Interviewer: The target is a response regulatory domain-containing protein from Paracoccaceae: MGPHGTRHGGPAIALVCDAPAIGRRLAQDLECLGGSLRSYPAGPATRDALCADPPDLVIAVVMARDPSALCLCQSVGQTEPFAATRLVVLQDTCREIDHRRARALGADASLPLPCDPAQLREAALRLLAEHA

The starting binder is a nanobody: QVQLQESGGGLVQAGGSLRLSCAASGSWENVPLQGWYRQAPGKQRELVAVILSDFSVYADSVKGRFTISRDNAKNTVYLQMDSLRPEDTAVYYCNARRFFGAKEGYWGQGTQVTVSS

Modelled complex:
């Protein structure tokens, strides 16, 4: 329960992305969901910050050239502080093995990068709504 | 602070249609997520449809048959249910809330939908 929930409504979303231009575009695509969206790099300090205040949703960008976000994805997908946190993984490779890896790490959805904004928004909303 | 009242349930034959309404009393500007959930006897409550701004999401079992919509001027959210099946029989609940996954939020009392074969 965040101290500002009464003023904004909507979900708490953490966007984990080391590529600033991609991150800004994704943040724009998710703006319509409302609530709070905060952007983070893929390092271990981010895992610590998210553990201290778990969001409703993590959207993690995993690049084939720099897969550093995978450790964070494993933490979010498989550890107790994040039991109520949903995880979407966006990947710049779309092979079936990449999707299987994301699912094995605990991702609730995996989508290609670049991602259709409508597809991303619908996946996010479905995962967040299924908690009721 | 927000009270929700469902209406429009009833008995209908398979293949028929119903339209559920959920009217809000009080201010709902701080509860931008509205939705419909249902609970059949002996089952857990499940998502039917949810709407946020101009985006809506449906459970797979109702896609193409149900439509959620909102009239902001009337503080009312609707569920149009077409091509009804006996498996849709349940109590339908309206929900409005600020945060996904939180117990915060407002629930209606529920309206019974019964679909006869």
């Amino acid at each position: 329960m965040g101290p500002h929930g009464t003023r904004h409504g909507g979900p708490a979303i953490a966007l984990v992305c080391d590529a600033p231009a991609i991150g800004r575009r994704l943040a724009q695509d998710l703006e319509c969901l409302g609530g709070s969206l905060r952007s983070y790099p893929a390092g271990p300090a981010t895992r610590d910050a998210l553990c201290a205040d778990p969001p409703d949703l993590v959207i993690a960008v995993v690049m084939a050239r720099d897969p550093s976000a995978l450790c964070l994805c494993q933490s979010v997908g498989q550890t107790e502080p994040f039991a109520a946190t949903r995880l979407v993984v966006l990947q710049d490779t779309c092979r079936e093995i990449d999707h299987r890896r994301a699912r094995a790490l605990g991702a609730d959805a995996s989508l290609p990068l670049p991602c259709d904004p409508a597809q991303l928004r619908e996946a996010a909303l479905r995962l967040l709504a299924e908690h009721a | 602070q927000v009270q929700l009242q469902e209406s429009g349930g009833g008995l209908v034959q398979a293949g028929g249609s119903l339209r559920l309404s959920c009217a809000a009393s009080g201010s709902w500007e701080n509860v931008p997520l509205q939705g419909w959930y249902r609970q059949a006897p002996g089952k857990q409550r499940e998502l039917v449809a949810v709407i946020l701004s101009d985006f809506s999401v449906y459970a797979d079992s109702v896609k193409g048959r149900f439509t959620i919509s909102r009239d902001n001027a009337k503080n009312t959210v609707y569920l149009q249910m077409d091509s009804l099946r006996p498996e849709d029989t349940a109590v339908y609940y309206c929900n409005a809330r600020r945060f996904f996954g939180a117990k915060e939020g407002y629930w209606g009392q529920g309206t019974q939908v019964t679909v006869s074969s």

Where do they meet?

Designer: Mainly along the target's helix and tail from Arg121 to Ala132, with nearby patches around Gly9 and Cys32. All structures and outcomes here are computed predictions, not assay measurements. Numbering is sequential along each chain.

Interviewer: The first trial changes binder phenylalanine 55 to glycine and glutamate 104 to serine. What happens?

Designer: It ranks worse. In CDR2, Phe55 lies against target Cys32 and Arg121, while Glu104 in CDR3 has no steady partner. Losing the ring may be the cost, but the variant cannot be placed reliably.

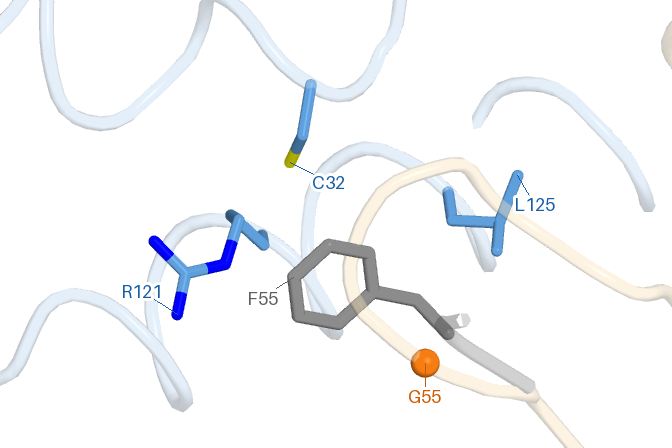
Phenylalanine 55 (gray) to glycine (orange), overlaid on the earlier pose, with target Cys32, Arg121 and Leu125 in blue. In every panel, a dashed line is a polar contact in that particular model; some don't hold up in repeat predictions, and the text doesn't count them.

Interviewer: And arginine 97 to alanine?

Designer: Computed binding goes down. This CDR3 arginine meets target Ala132, which alanine probably cannot reach, though the new pose is uncertain.

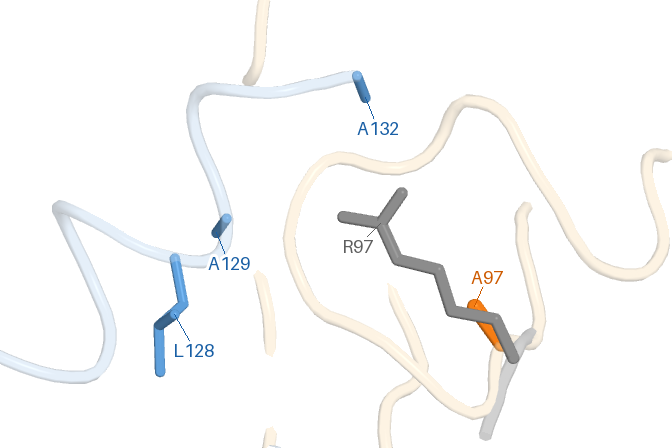
Arginine 97 to alanine on the earlier pose, near target Ala129 and Ala132.

Interviewer: What about valine 57 to leucine?

Designer: It ranks far better and becomes the working design. This CDR2 position still touches target Glu122, Leu125 and Arg126, but the pose shifts. Binder Leu33 gains target Ala129, binder Leu52 gains Pro11, and binder Arg97 gains His131, while framework Tyr37 and Leu47 lose their contacts. The longer side chain may seat the nanobody better on the helix.

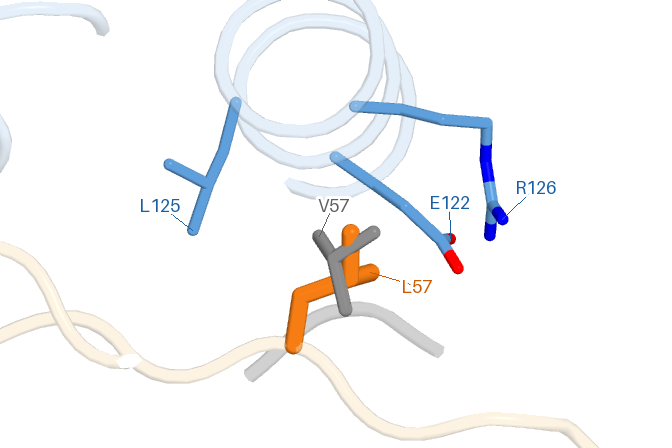
Valine 57 to leucine, beside target Glu122, Leu125 and Arg126.

Interviewer: Aspartate 54 to tyrosine, with phenylalanine 55 to glycine?

Designer: The modelled interface deteriorates sharply. Asp54 only grazes target Cys32, but Phe55 now spans target Cys32, Leu33, Arg121, Glu122 and Leu125. No dependable pose emerges, so a ring next door apparently cannot stand in for it.

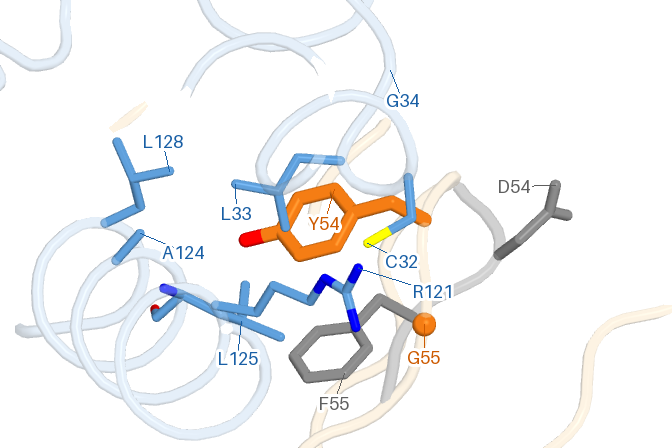
Aspartate 54 to tyrosine and phenylalanine 55 to glycine on the earlier pose, near target Cys32 and Leu125.

Interviewer: Phenylalanine 55 to tryptophan?

Designer: That is predicted to bind far more weakly. The larger ring may not fit between target Cys32 and Leu125, although its placement is unresolved.

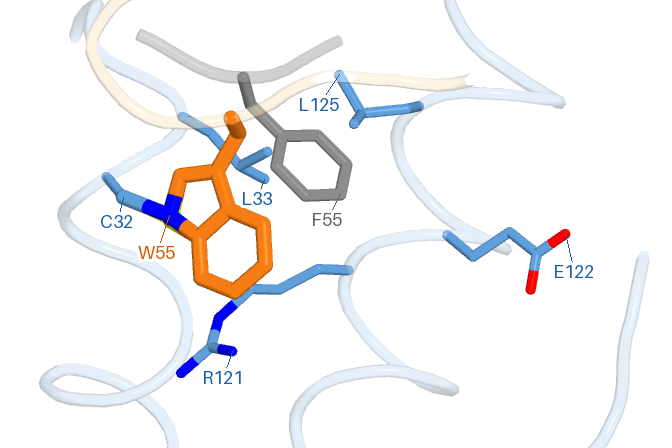
Phenylalanine 55 to tryptophan, near target Cys32, Arg121 and Leu125.

Interviewer: How do serine 53 to glycine and arginine 98 to serine fare?

Designer: They rank worse. Position 53 loses its faint contact with target Cys32 through Gly34, and position 98 stops brushing target Asp56. Binder Phe100 also loses target Arg86, Glu130 and a backbone hydrogen bond to Leu128, suggesting an indirect cost.

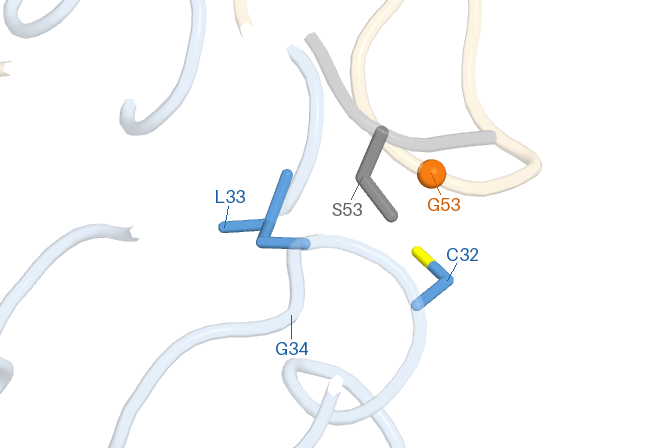
Serine 53 to glycine, beside target Cys32, Leu33 and Gly34.

Interviewer: Leucine 52 to alanine, in CDR2?

Designer: Computed binding drops steeply, leaving no trustworthy pose. Leu52 bridges target Pro11 and Leu125, and a methyl group probably leaves that hydrophobic space unfilled.

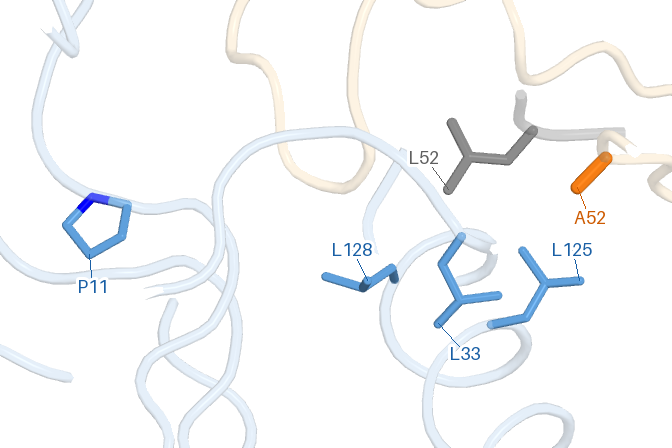
Leucine 52 to alanine, near target Pro11 and Leu125.

Interviewer: Leucine 52 to methionine, plus serine 56 to histidine?

Designer: This pair ranks far worse. It puts a flexible chain at the Pro11 contact and a ring where serine just skims target Leu125. The variant's pose is unclear, and either replacement could be responsible.

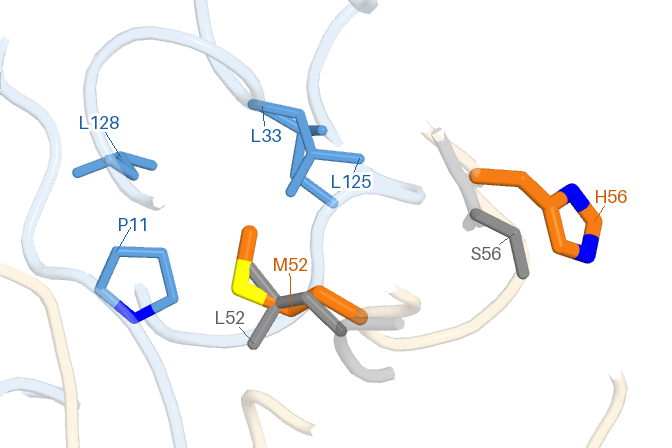
Leucine 52 to methionine and serine 56 to histidine, near target Pro11 and Leu125.

Interviewer: Phenylalanine 55 to isoleucine, with arginine 98 to isoleucine?

Designer: The ranking is about unchanged, so neither is kept. Ile55 holds target Cys32, Leu33 and Leu125 but releases Arg121 and Glu122, while Ile98 makes no steady contact. Gains elsewhere, including a hydrogen bond from binder Tyr37 to target Ala129, may offset the losses.

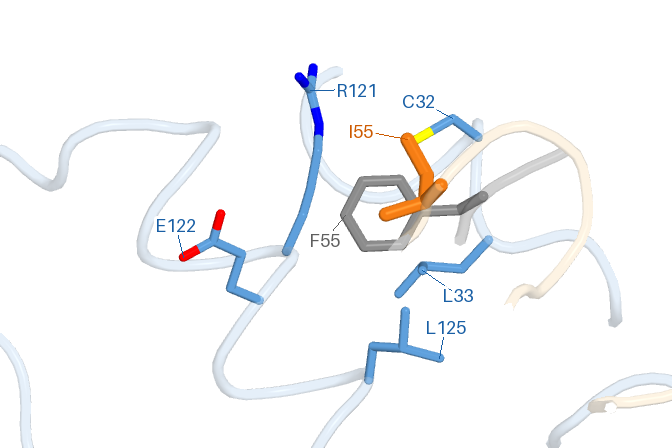
Phenylalanine 55 to isoleucine, beside target Cys32, Leu33 and Leu125.

Interviewer: What of leucine 52 to tyrosine and serine 56 to aspartate?

Designer: They are predicted to weaken binding greatly. With no reliable pose, I can only infer crowding near target Pro11 or an unwelcome charge beside Leu125.

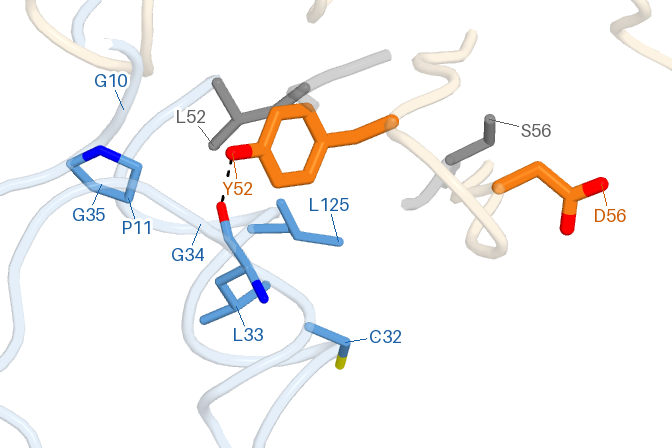
Leucine 52 to tyrosine and serine 56 to aspartate, near target Pro11 and Leu125.

Interviewer: In CDR3, phenylalanine 99 to asparagine?

Designer: It ranks far worse, with no settled pose. Phe99 covers target Gly10, Pro11, Asp56 and Leu128, a surface that a small polar amide is unlikely to match.

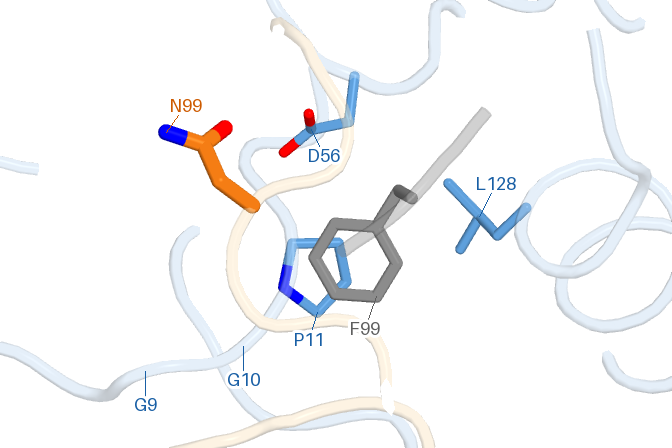
Phenylalanine 99 to asparagine on the earlier pose, near target Pro11, Asp56 and Leu128.

Interviewer: Leucine 52 to phenylalanine, together with asparagine 95 to aspartate?

Designer: The modelled interface deteriorates severely, and its geometry becomes uncertain. The ring may be too bulky between target Pro11 and Leu125, but a charge also appears where Asn95 lightly touches target His131.

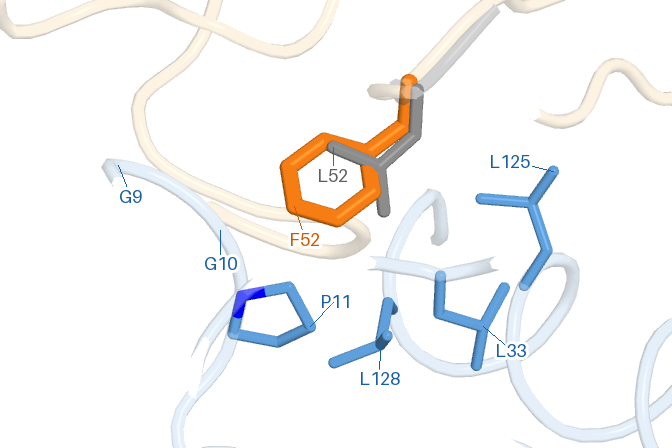
Leucine 52 to phenylalanine on the earlier pose, near target Pro11 and Leu125.

Interviewer: The binder's leucine 33 to isoleucine, and phenylalanine 100 to leucine?

Designer: Predicted binding is much weaker. Leu33 in CDR1 rests on target Ala129. Phe100 contacts target Ala84, Arg86 and Glu130 through Ala132, and its backbone hydrogen bonds to Leu128. Altered branching or the lost ring could matter, and no clear pose separates them.

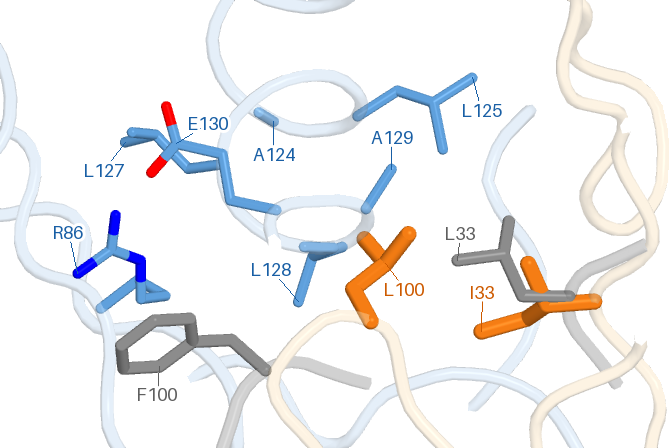
Leucine 33 to isoleucine and phenylalanine 100 to leucine on the earlier pose, near target Arg86 and Ala129.

Interviewer: Aspartate 54 to serine, with phenylalanine 55 to glycine?

Designer: That ranks far worse and cannot be positioned with confidence. Glycine again removes the side chain spanning target Cys32 and Leu125, and may also loosen CDR2.

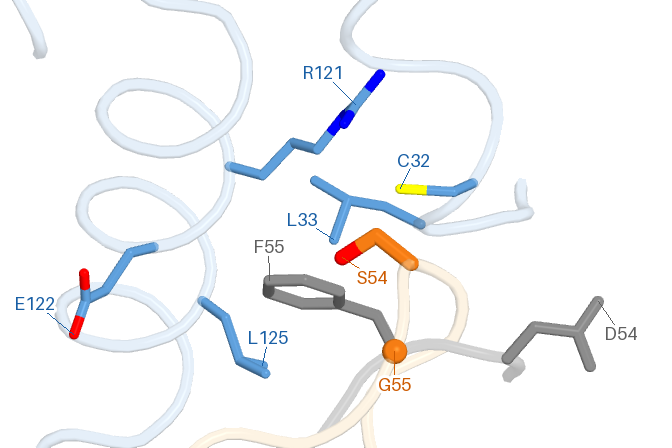
Aspartate 54 to serine and phenylalanine 55 to glycine on the earlier pose, near target Cys32 and Leu125.

Interviewer: Phenylalanine 99 to leucine?

Designer: Computed binding goes down sharply. The pose is doubtful, but hydrophobicity alone seems insufficient where the flat ring covers target Gly10 and Pro11.

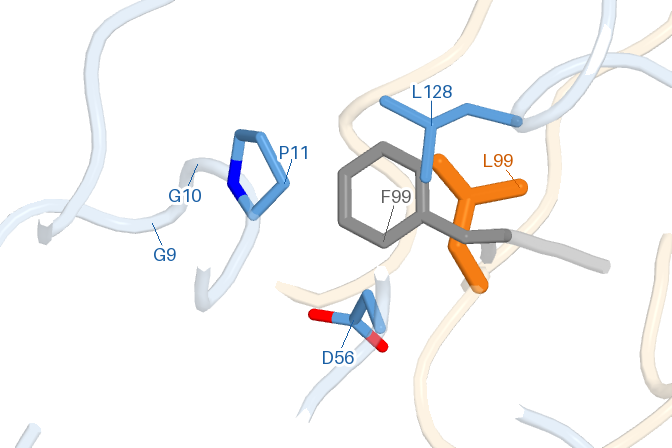
Phenylalanine 99 to leucine on the earlier pose, near target Gly10, Pro11 and Leu128.

Interviewer: And leucine 52 to methionine alone?

Designer: It ranks far worse. Methionine keeps target Pro11 and Leu125 and even adds target Leu33, so local contacts do not explain this. Farther away, binder Arg97 loses its hydrogen bond to Ala129, and binder Phe100 loses Ala84 and Arg86, hinting at disturbed CDR3 seating.

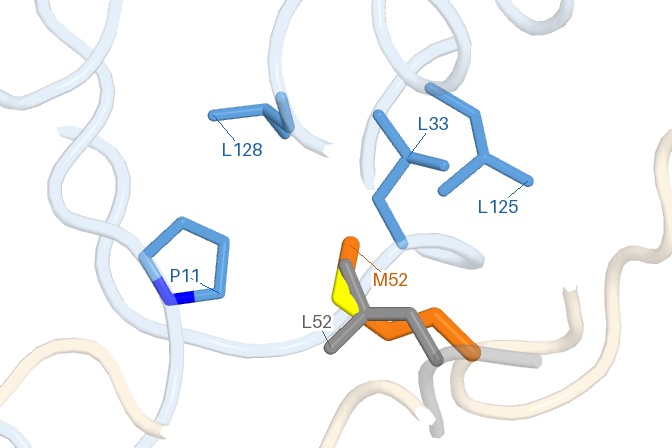
Leucine 52 to methionine, beside target Pro11, Leu33 and Leu125.

Interviewer: Glutamate 29 to alanine, with aspartate 54 to serine?

Designer: The modelled interface improves, and both join the working design. In CDR1, Glu29 has no steady contact, whereas Ala29 forms a backbone hydrogen bond with target Gly9. Ser54 turns a glancing contact into hydrogen bonding with the backbone of target Cys32, through both backbone and side chain. Small neutral residues may allow a closer approach, though neither earns the credit alone.

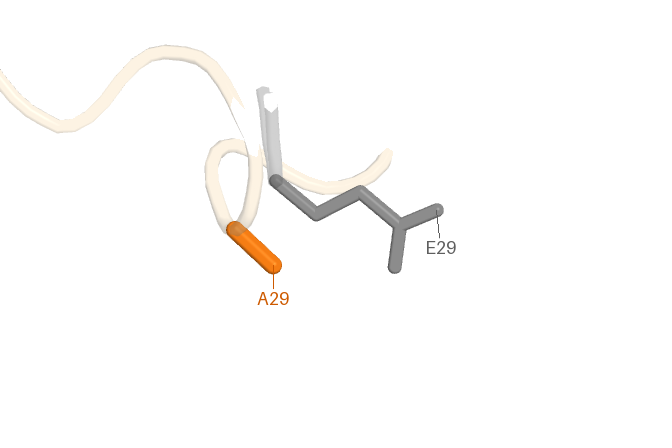
Glutamate 29 to alanine, with no target residue close enough to draw.

Interviewer: On that background, phenylalanine 99 to leucine?

Designer: It is predicted to bind more weakly. Leucine keeps target Leu128 but trades Gly10, Pro11 and Asp56 for target Leu33 and Leu125. The pose shifts, restoring framework contacts with target Ala129 while binder Pro32 and Leu33 lose theirs. The ring may therefore help set the nanobody's orientation.

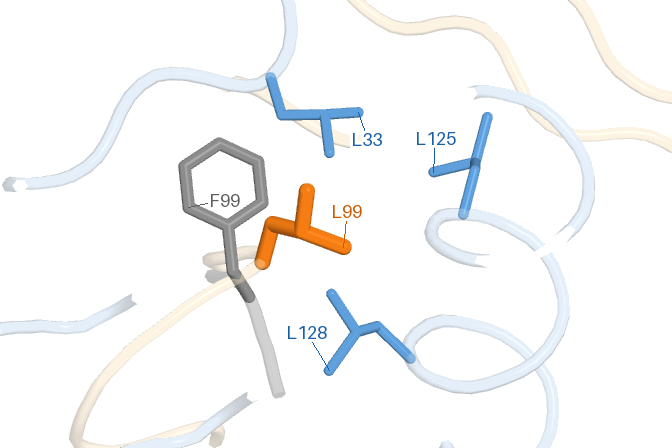
Phenylalanine 99 to leucine, with the old binder on the new pose, near target Leu33, Leu125 and Leu128.

Interviewer: Which design ranks best overall?

Designer: The one combining valine 57 to leucine, glutamate 29 to alanine and aspartate 54 to serine: QVQLQESGGGLVQAGGSLRLSCAASGSWANVPLQGWYRQAPGKQRELVAVILSSFSLYADSVKGRFTISRDNAKNTVYLQMDSLRPEDTAVYYCNARRFFGAKEGYWGQGTQVTVSS

It ranks far better than the start, with a moderately confident predicted interface.

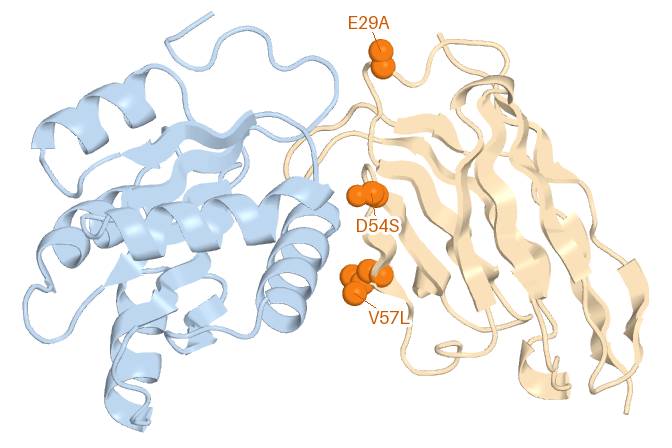
The final complex, target pale blue and binder pale orange, with changed side chains as orange spheres.

Interviewer: What does this target want from a binder?

Designer: The predictions favor closely fitted hydrophobic side chains around target Pro11, Leu125 and Leu128: leucine at binder positions 52 and 57, and phenylalanine at 99. Position 55 suits phenylalanine, with isoleucine tolerated in one pairing. They also favor keeping binder Arg97 and Phe100 against the target's tail, and small neutral residues at 29 and 54 for hydrogen bonds to its backbone, although the evidence for 29, 54 and 100 comes from paired replacements. They disfavor glycine or tryptophan at 55, smaller residues at 99, and alanine, methionine or aromatic rings at 52.